The starting design is a 119-residue nanobody modelled against the putative N-acetyltransferase YjcF from Paracoccaceae.

Target sequence: MSVAQTTDIALCQSIRKIVFTDEQGVSTADEVDGMDETSVHFLSYLNDKPVGTARVFIKDGSAKIGRVCVLKDARGTYQGQALIQACLDWAREQGHPRAVLGAQLDALGFYEGFGFKAYGDVFNDAGIDHRMMELFL

Starting nanobody: ELQLVESGGGLVQAGGSLTVSCAASGFTLSRYLMGWSRQAPGKERELVAAIYIGGITGYADTVKGRFTISRDNAKNTLYLQMNSLKPEDTAMYYCAKSSFKGGRYINYWGQGTQVTVSG

The two are predicted to dock like this:
Amino acid sequence: MSVAQTTDIALCQSIRKIVFTDEQGVSTADEVDGMDETSVHFLSYLNDKPVGTARVFIKDGSAKIGRVCVLKDARGTYQGQALIQACLDWAREQGHPRAVLGAQLDALGFYEGFGFKAYGDVFNDAGIDHRMMELFL
Amino acid sequence: ELQLVESGGGLVQAGGSLTVSCAASGFTLSRYLMGWSRQAPGKERELVAAIYIGGITGYADTVKGRFTISRDNAKNTLYLQMNSLKPEDTAMYYCAKSSFKGGRYINYWGQGTQVTVSG
Repeated sequence: MSVAQTTDIALCQSIRKIVFTDEQGVSTADEVDGMDETSVHFLSYLNDKPVGTARVFIKDGSAKIGRVCVLKDARGTYQGQALIQACLDWAREQGHPRAVLGAQLDALGFYEGFGFKAYGDVFNDAGIDHRMMELFL
Repeated sequence: ELQLVESGGGLVQAGGSLTVSCAASGFTLSRYLMGWSRQAPGKERELVAAIYIGGITGYADTVKGRFTISRDNAKNTLYLQMNSLKPEDTAMYYCAKSSFKGGRYINYWGQGTQVTVSG
């Protein structure tokens, strides 16, 4: 299986730095928000090498998925799908009734494919426009 | 009790088409990551296609564009439509239900259905 839960937060953060900070220009202050130590972290692998990550923490009784990213060279290999599926499967197994995330506007269709539905207004987060999305488990 | 029963395998000529199916019981198929894997004699089992919750699909490069995974939620049945079949597609085809437990996926397999491509 190409996705596993991990306690290697530093590895997850290194992937996030490449994608969010180096590639997308998100500042370190916006990217590192103090939630990593209380979150559950996931890695995806391509040919036994870590290439993607996601995290989940509980916010207001919901499983909040965030920091979903895949290294450029591994895009188009279903890593993002695998990461989201694992986060949802984890949340369901833990008994959480609802998953939420803030999706970049150009990613709404990706999450809609899992059954997420957008709600609320567009908001800016770290310089990138988003909408909240939810899926009941 | 959880069961996965594959059917529809058989002998088919190269270039032909075949659909295999997997009847699931004891759980709701659409709530889980489901997939098809195959194993040729002397080879390791390989993932062929997956269908995620919400209906998103993914394929191995060797079958992309030729194979289509789908499901019928009313019948609780998973399908694999195989087109443009090649002799190297000859294998036992297995249906899988994937569950995420203890930080990793655990697969539950059916008995398999044999697909043999001649020519």

The nanobody sits across target helices and the neighbouring strands. In its CDR3 loop, F100 lies against target F42, A86, D89 and W90, while Y105 and G103 supply hydrogen bonds. From CDR1 and CDR2, L33, Y52 and I53 gather around target Q85, and I56 reaches target Q81, G113 and F114. Every structure and change in binding described here is computed rather than measured. Each mutant is compared with the incumbent, the best design so far.

Problem: Is the pair G54F and G103Q favourable or unfavourable for binding?

Solution: Strongly unfavourable, by prediction. Binder G54 in CDR2 grazes target G113, F114 and G115, while binder G103 makes a backbone-to-backbone hydrogen bond with target Q5. The mutant cannot be placed reliably. Either site may need glycine's small size or flexibility, but the pair does not reveal which.

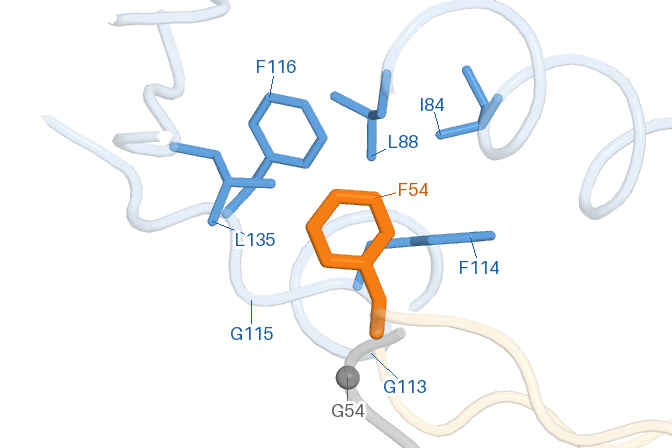
G54F is overlaid on the earlier pose near target G113, F114 and G115, with the old side chain gray, the new one orange and target residues blue. Dashes in these pictures mark polar contacts in a single prediction; the text goes by what most predictions agree on, which may be fewer bonds.

Problem: How would F100N change the interaction with the target?

Solution: It is predicted to weaken it greatly. The binder's F100 ring rests against target F42, A86, D89 and W90, and with asparagine no convincing complex emerges. A small polar amide probably cannot replace a ring on this partly aromatic patch.

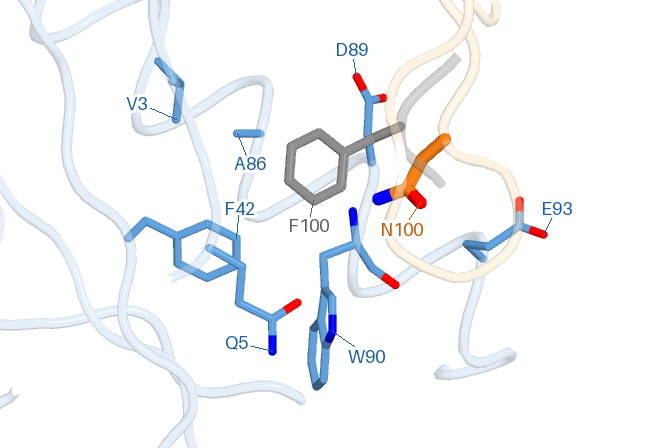
F100N is overlaid on the earlier pose beside target F42, A86, D89 and W90.

Problem: Is G58D a gain-of-affinity mutation?

Solution: No, predicted affinity falls. Binder G58 in CDR2 only brushes target Y78. Aspartate presses against that ring, and binder F100 gains contact with target Q5. The added contacts do not explain the loss, though shielding a charge from water may be costly.

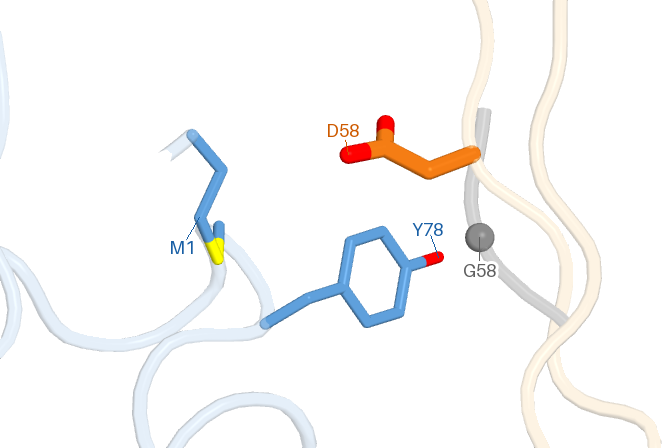
G58D is shown with target M1 and Y78.

Problem: Were the binder to carry Y59M and F100S, how would it fare relative to the incumbent?

Solution: Likely far worse. Binder Y59 hardly reaches target Y78, whereas F100 is nestled against target F42 and W90. The mutant has no dependable placement. Losing the F100 ring is a plausible cause, given F100N, but Y59M may contribute.

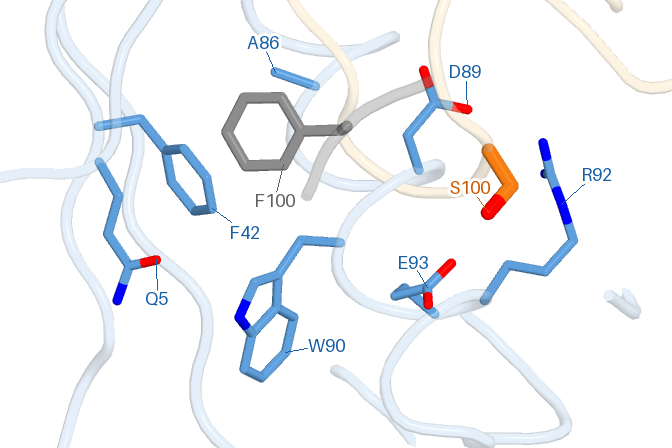
F100S is overlaid on the earlier pose near target F42, A86 and W90.

Problem: Are L33D and G54I together favourable or unfavourable?

Solution: They are computed to be very unfavourable. Binder L33 leans on target Q85 and G54 skims target G113 to G115, but the mutant's position is uncertain. A new acid near target D89 or crowding at binder position 54 could be responsible.

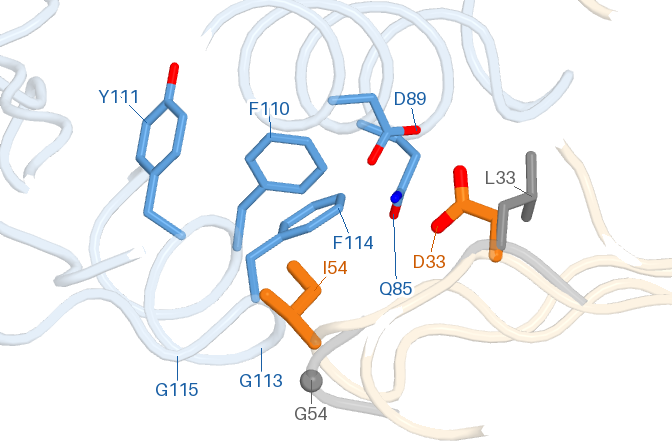
L33D and G54I are overlaid on the earlier pose with target Q85, D89, G113 and F114.

Problem: What would G58W do to the interaction?

Solution: It is expected to weaken it sharply. The binder's glycine just reaches target Y78, and tryptophan leaves no trustworthy pose. Since aspartate also loses ground here, the site may have little room for a side chain, or the backbone may prefer glycine.

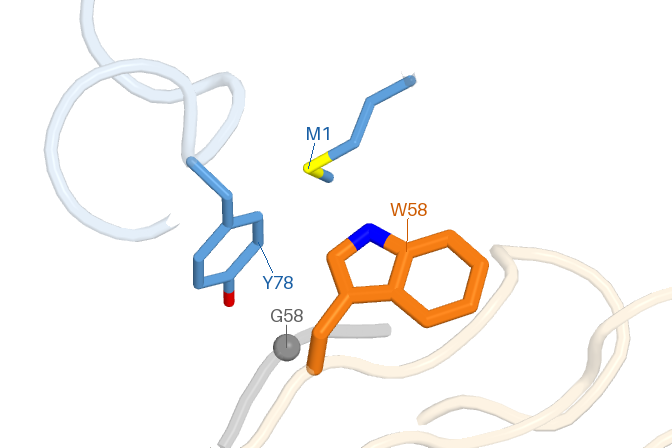
G58W appears beside target M1 and Y78.

Problem: Does Y105I raise affinity?

Solution: No, modelled affinity drops steeply. Binder Y105 contacts target M1, A86 and D89, hydrogen bonding to D89 and the backbone of A86. The mutant finds no clear seat, perhaps because isoleucine has neither the ring's reach nor a hydroxyl.

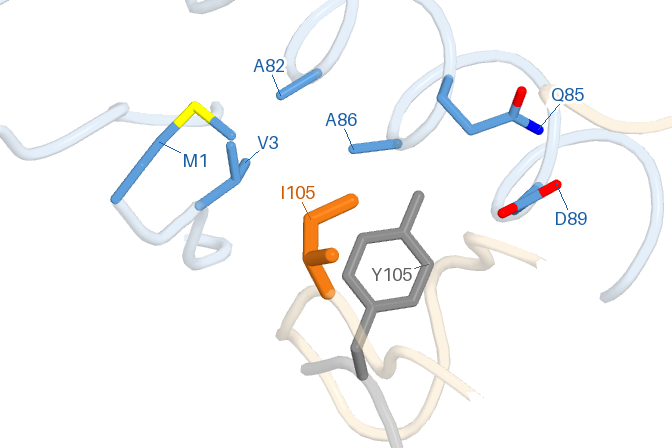
Y105I is shown with target M1, A86 and D89.

Problem: How would a binder carrying K101E compare with the incumbent?

Solution: It is predicted to be far worse. Binder K101 in CDR3 lies against target E93, a positive side chain beside a negative one. Glutamate would put two acids together, and their repulsion may explain why no reliable complex is found.

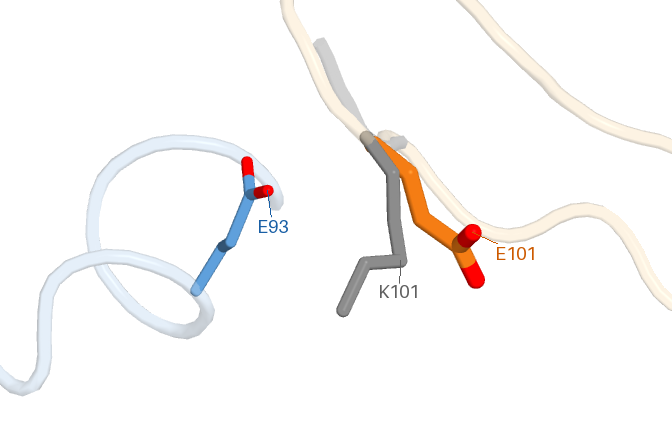
K101E is shown next to target E93.

Problem: Is G103N with Y105F favourable or unfavourable for binding?

Solution: Highly unfavourable in the prediction. Phenylalanine keeps the ring of binder Y105 but lacks its hydroxyl for bonding to target A86 and D89. Asparagine may disturb the backbone link from binder G103 to target Q5. The mutant's pose is unresolved, and the two effects cannot be separated.

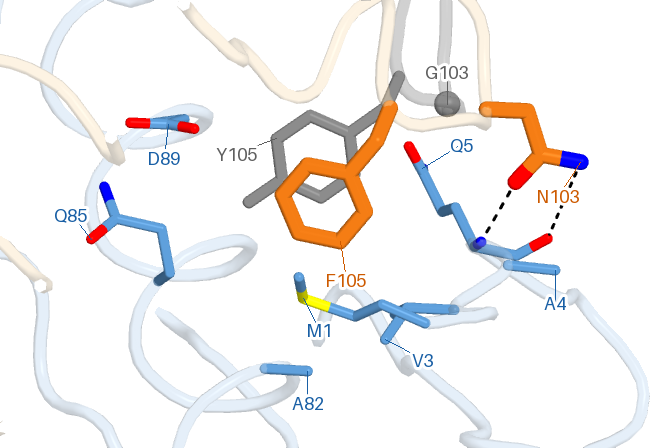
G103N and Y105F appear with target M1, Q5, Q85 and D89.

Problem: How would L33H and Y52F change the interaction?

Solution: They are predicted to strengthen it, and this mutant becomes the incumbent. Binder H33 keeps the contact with target Q85, adds M1 and hydrogen bonds to D89. Binder F52 retains target Q81 and Q85 but exchanges F114 for M1 and A82.

The whole nanobody shifts. Its L47 meets target M1 and Y78, and its E44 approaches the similarly charged target D48. Backbone hydrogen bonds from binder R31 to target R92 and from binder I53 to target Q85 disappear, as does the close approach of the two arginines. Neither mutation can take the credit from this mutant alone.

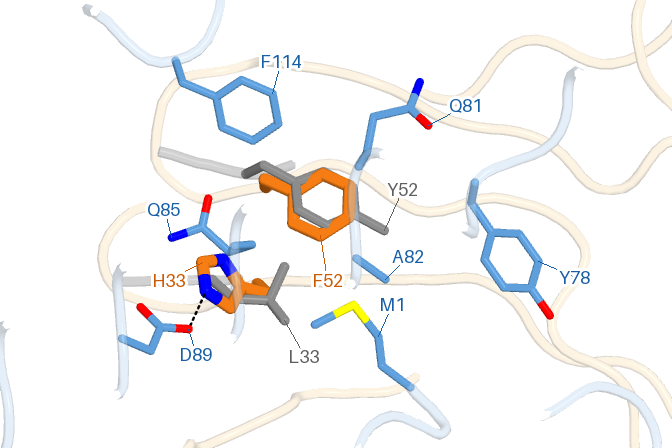
L33H and Y52F are shown among target M1, Q81, A82, Q85, D89 and F114.

Problem: Is H33L a gain-of-affinity mutation?

Solution: Yes, predicted affinity improves, giving a new incumbent that carries only Y52F. Leucine gives up histidine's contacts with target M1 and D89 and rests on Q85 alone. The pose shifts again: binder R31 and I53 recover their backbone bonds, R31 is back near the charge of target R92, and the contacts of binder L47 and the close approach of E44 vanish. The restored arrangement apparently outweighs histidine's hydrogen bond.

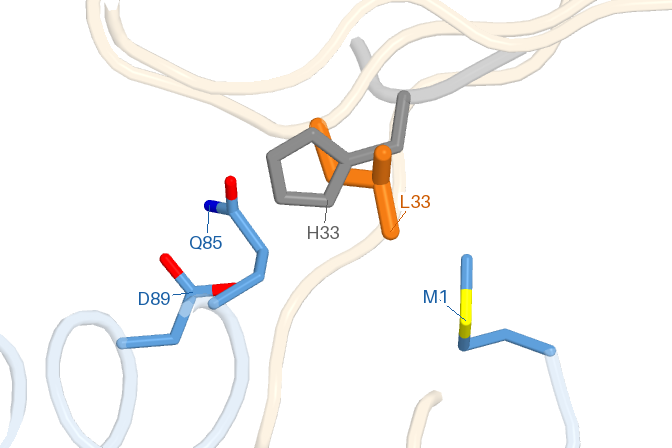
H33L is shown with target M1, Q85 and D89.

Problem: Were the binder to carry I56G, how would it fare against the incumbent?

Solution: Likely much worse. Binder I56 covers target Q81, G113 and F114, whereas glycine offers only a backbone hydrogen bond to Q81. Binder F100 also loses a contact with target A4. The new bond seems poor compensation for the missing hydrophobic side chain.

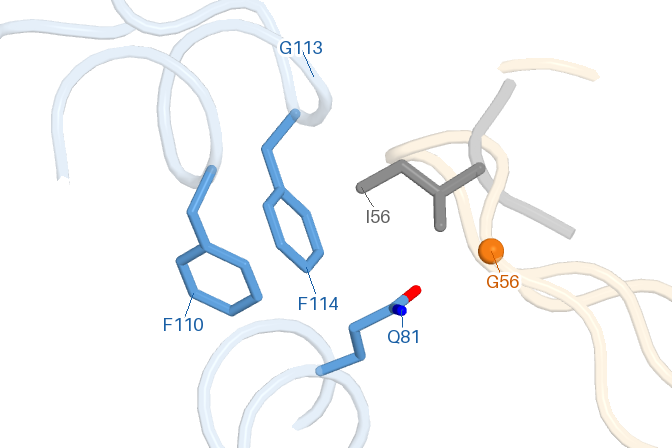
I56G appears beside target Q81, F110, G113 and F114.

Problem: With F52 now in the binder, is Y105I favourable or unfavourable?

Solution: It is again predicted to be very unfavourable. The incumbent's Y105 still touches and hydrogen bonds to target A86 and D89, and isoleucine yields no credible pose. The preference for tyrosine appears to hold in both backgrounds.

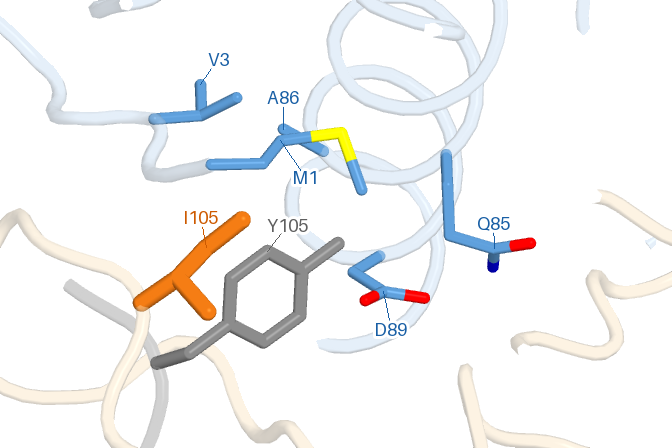
Y105I is drawn with target Q85, A86 and D89.

Problem: How would G54S and Y105K alter the interaction?

Solution: They are expected to weaken it severely. Binder G54 lightly touches target G113 and F114, Y105 bonds to target A86 and D89, and the mutant cannot be positioned with confidence. Lysine could in principle pair with D89, but may be a poor substitute for a rigid ring. Serine's share is unknown.

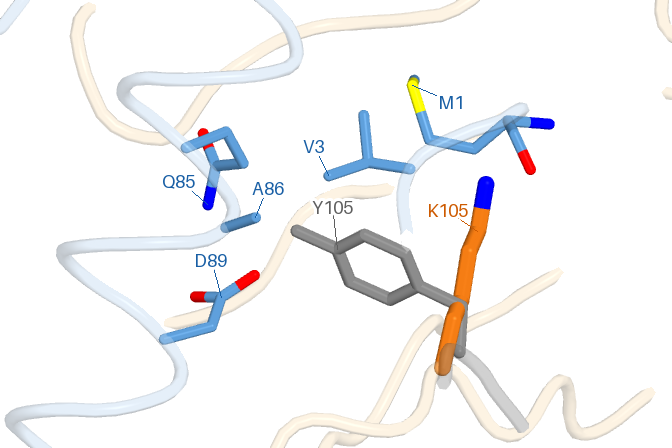
Y105K is overlaid on the earlier pose near target Q85, A86 and D89.

Problem: Do R31K and F100Y together increase affinity?

Solution: No, computed affinity is far lower. Binder K31 keeps the backbone bond to target R92 without the close approach of like charges. Binder Y100 hydrogen bonds to target Q5 and retains F42, D89 and W90, but loses packing against A4, Q5 and A86. Binder Y105 gains a bond to the backbone of target Q85. The added hydroxyl may unseat the ring, although R31K cannot be cleared of blame.

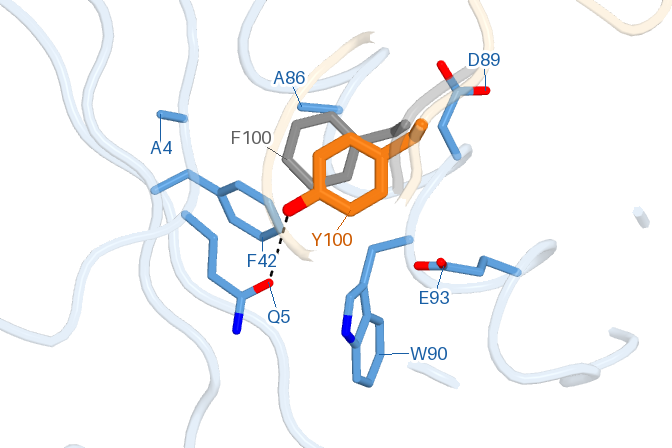
F100Y is shown among target A4, Q5, F42, A86 and W90.

The best design overall is the starting nanobody with Y52F alone: ELQLVESGGGLVQAGGSLTVSCAASGFTLSRYLMGWSRQAPGKERELVAAIFIGGITGYADTVKGRFTISRDNAKNTLYLQMNSLKPEDTAMYYCAKSSFKGGRYINYWGQGTQVTVSG

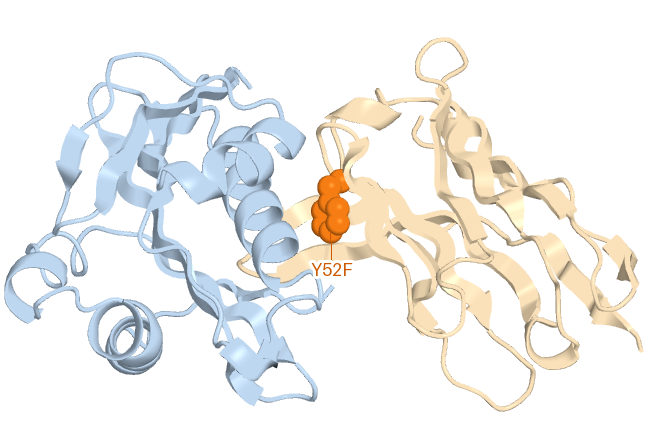
The final complex shows the target in pale blue and the binder in pale orange, with the Y52F side chain as orange spheres.

The final interface is modelled with moderate confidence. At binder position 52, the predictions favour phenylalanine over tyrosine, set against target M1, Q81, Q85 and F114, perhaps because a hydroxyl there costs more to bury than it returns. Around it they favour aliphatic side chains: L33 on target Q85 and I56 across target Q81, G113 and F114. In CDR3 they favour the plain aromatic ring of F100 against target F42 and W90, and the ring and hydroxyl of Y105 at target A86 and D89. Backbone hydrogen bonds involving binder R31, I53 and G103 complete the preferred pose.

The predictions argue against small polar residues at binder position 100, an acid at 101 facing target E93, stripping the side chain from 56, and aspartate or tryptophan at 58. Keeping binder G54 and G103 is prudent, though they are only ever changed alongside other residues. On this target, an extra hydrogen bond or contact does not by itself mean better predicted binding.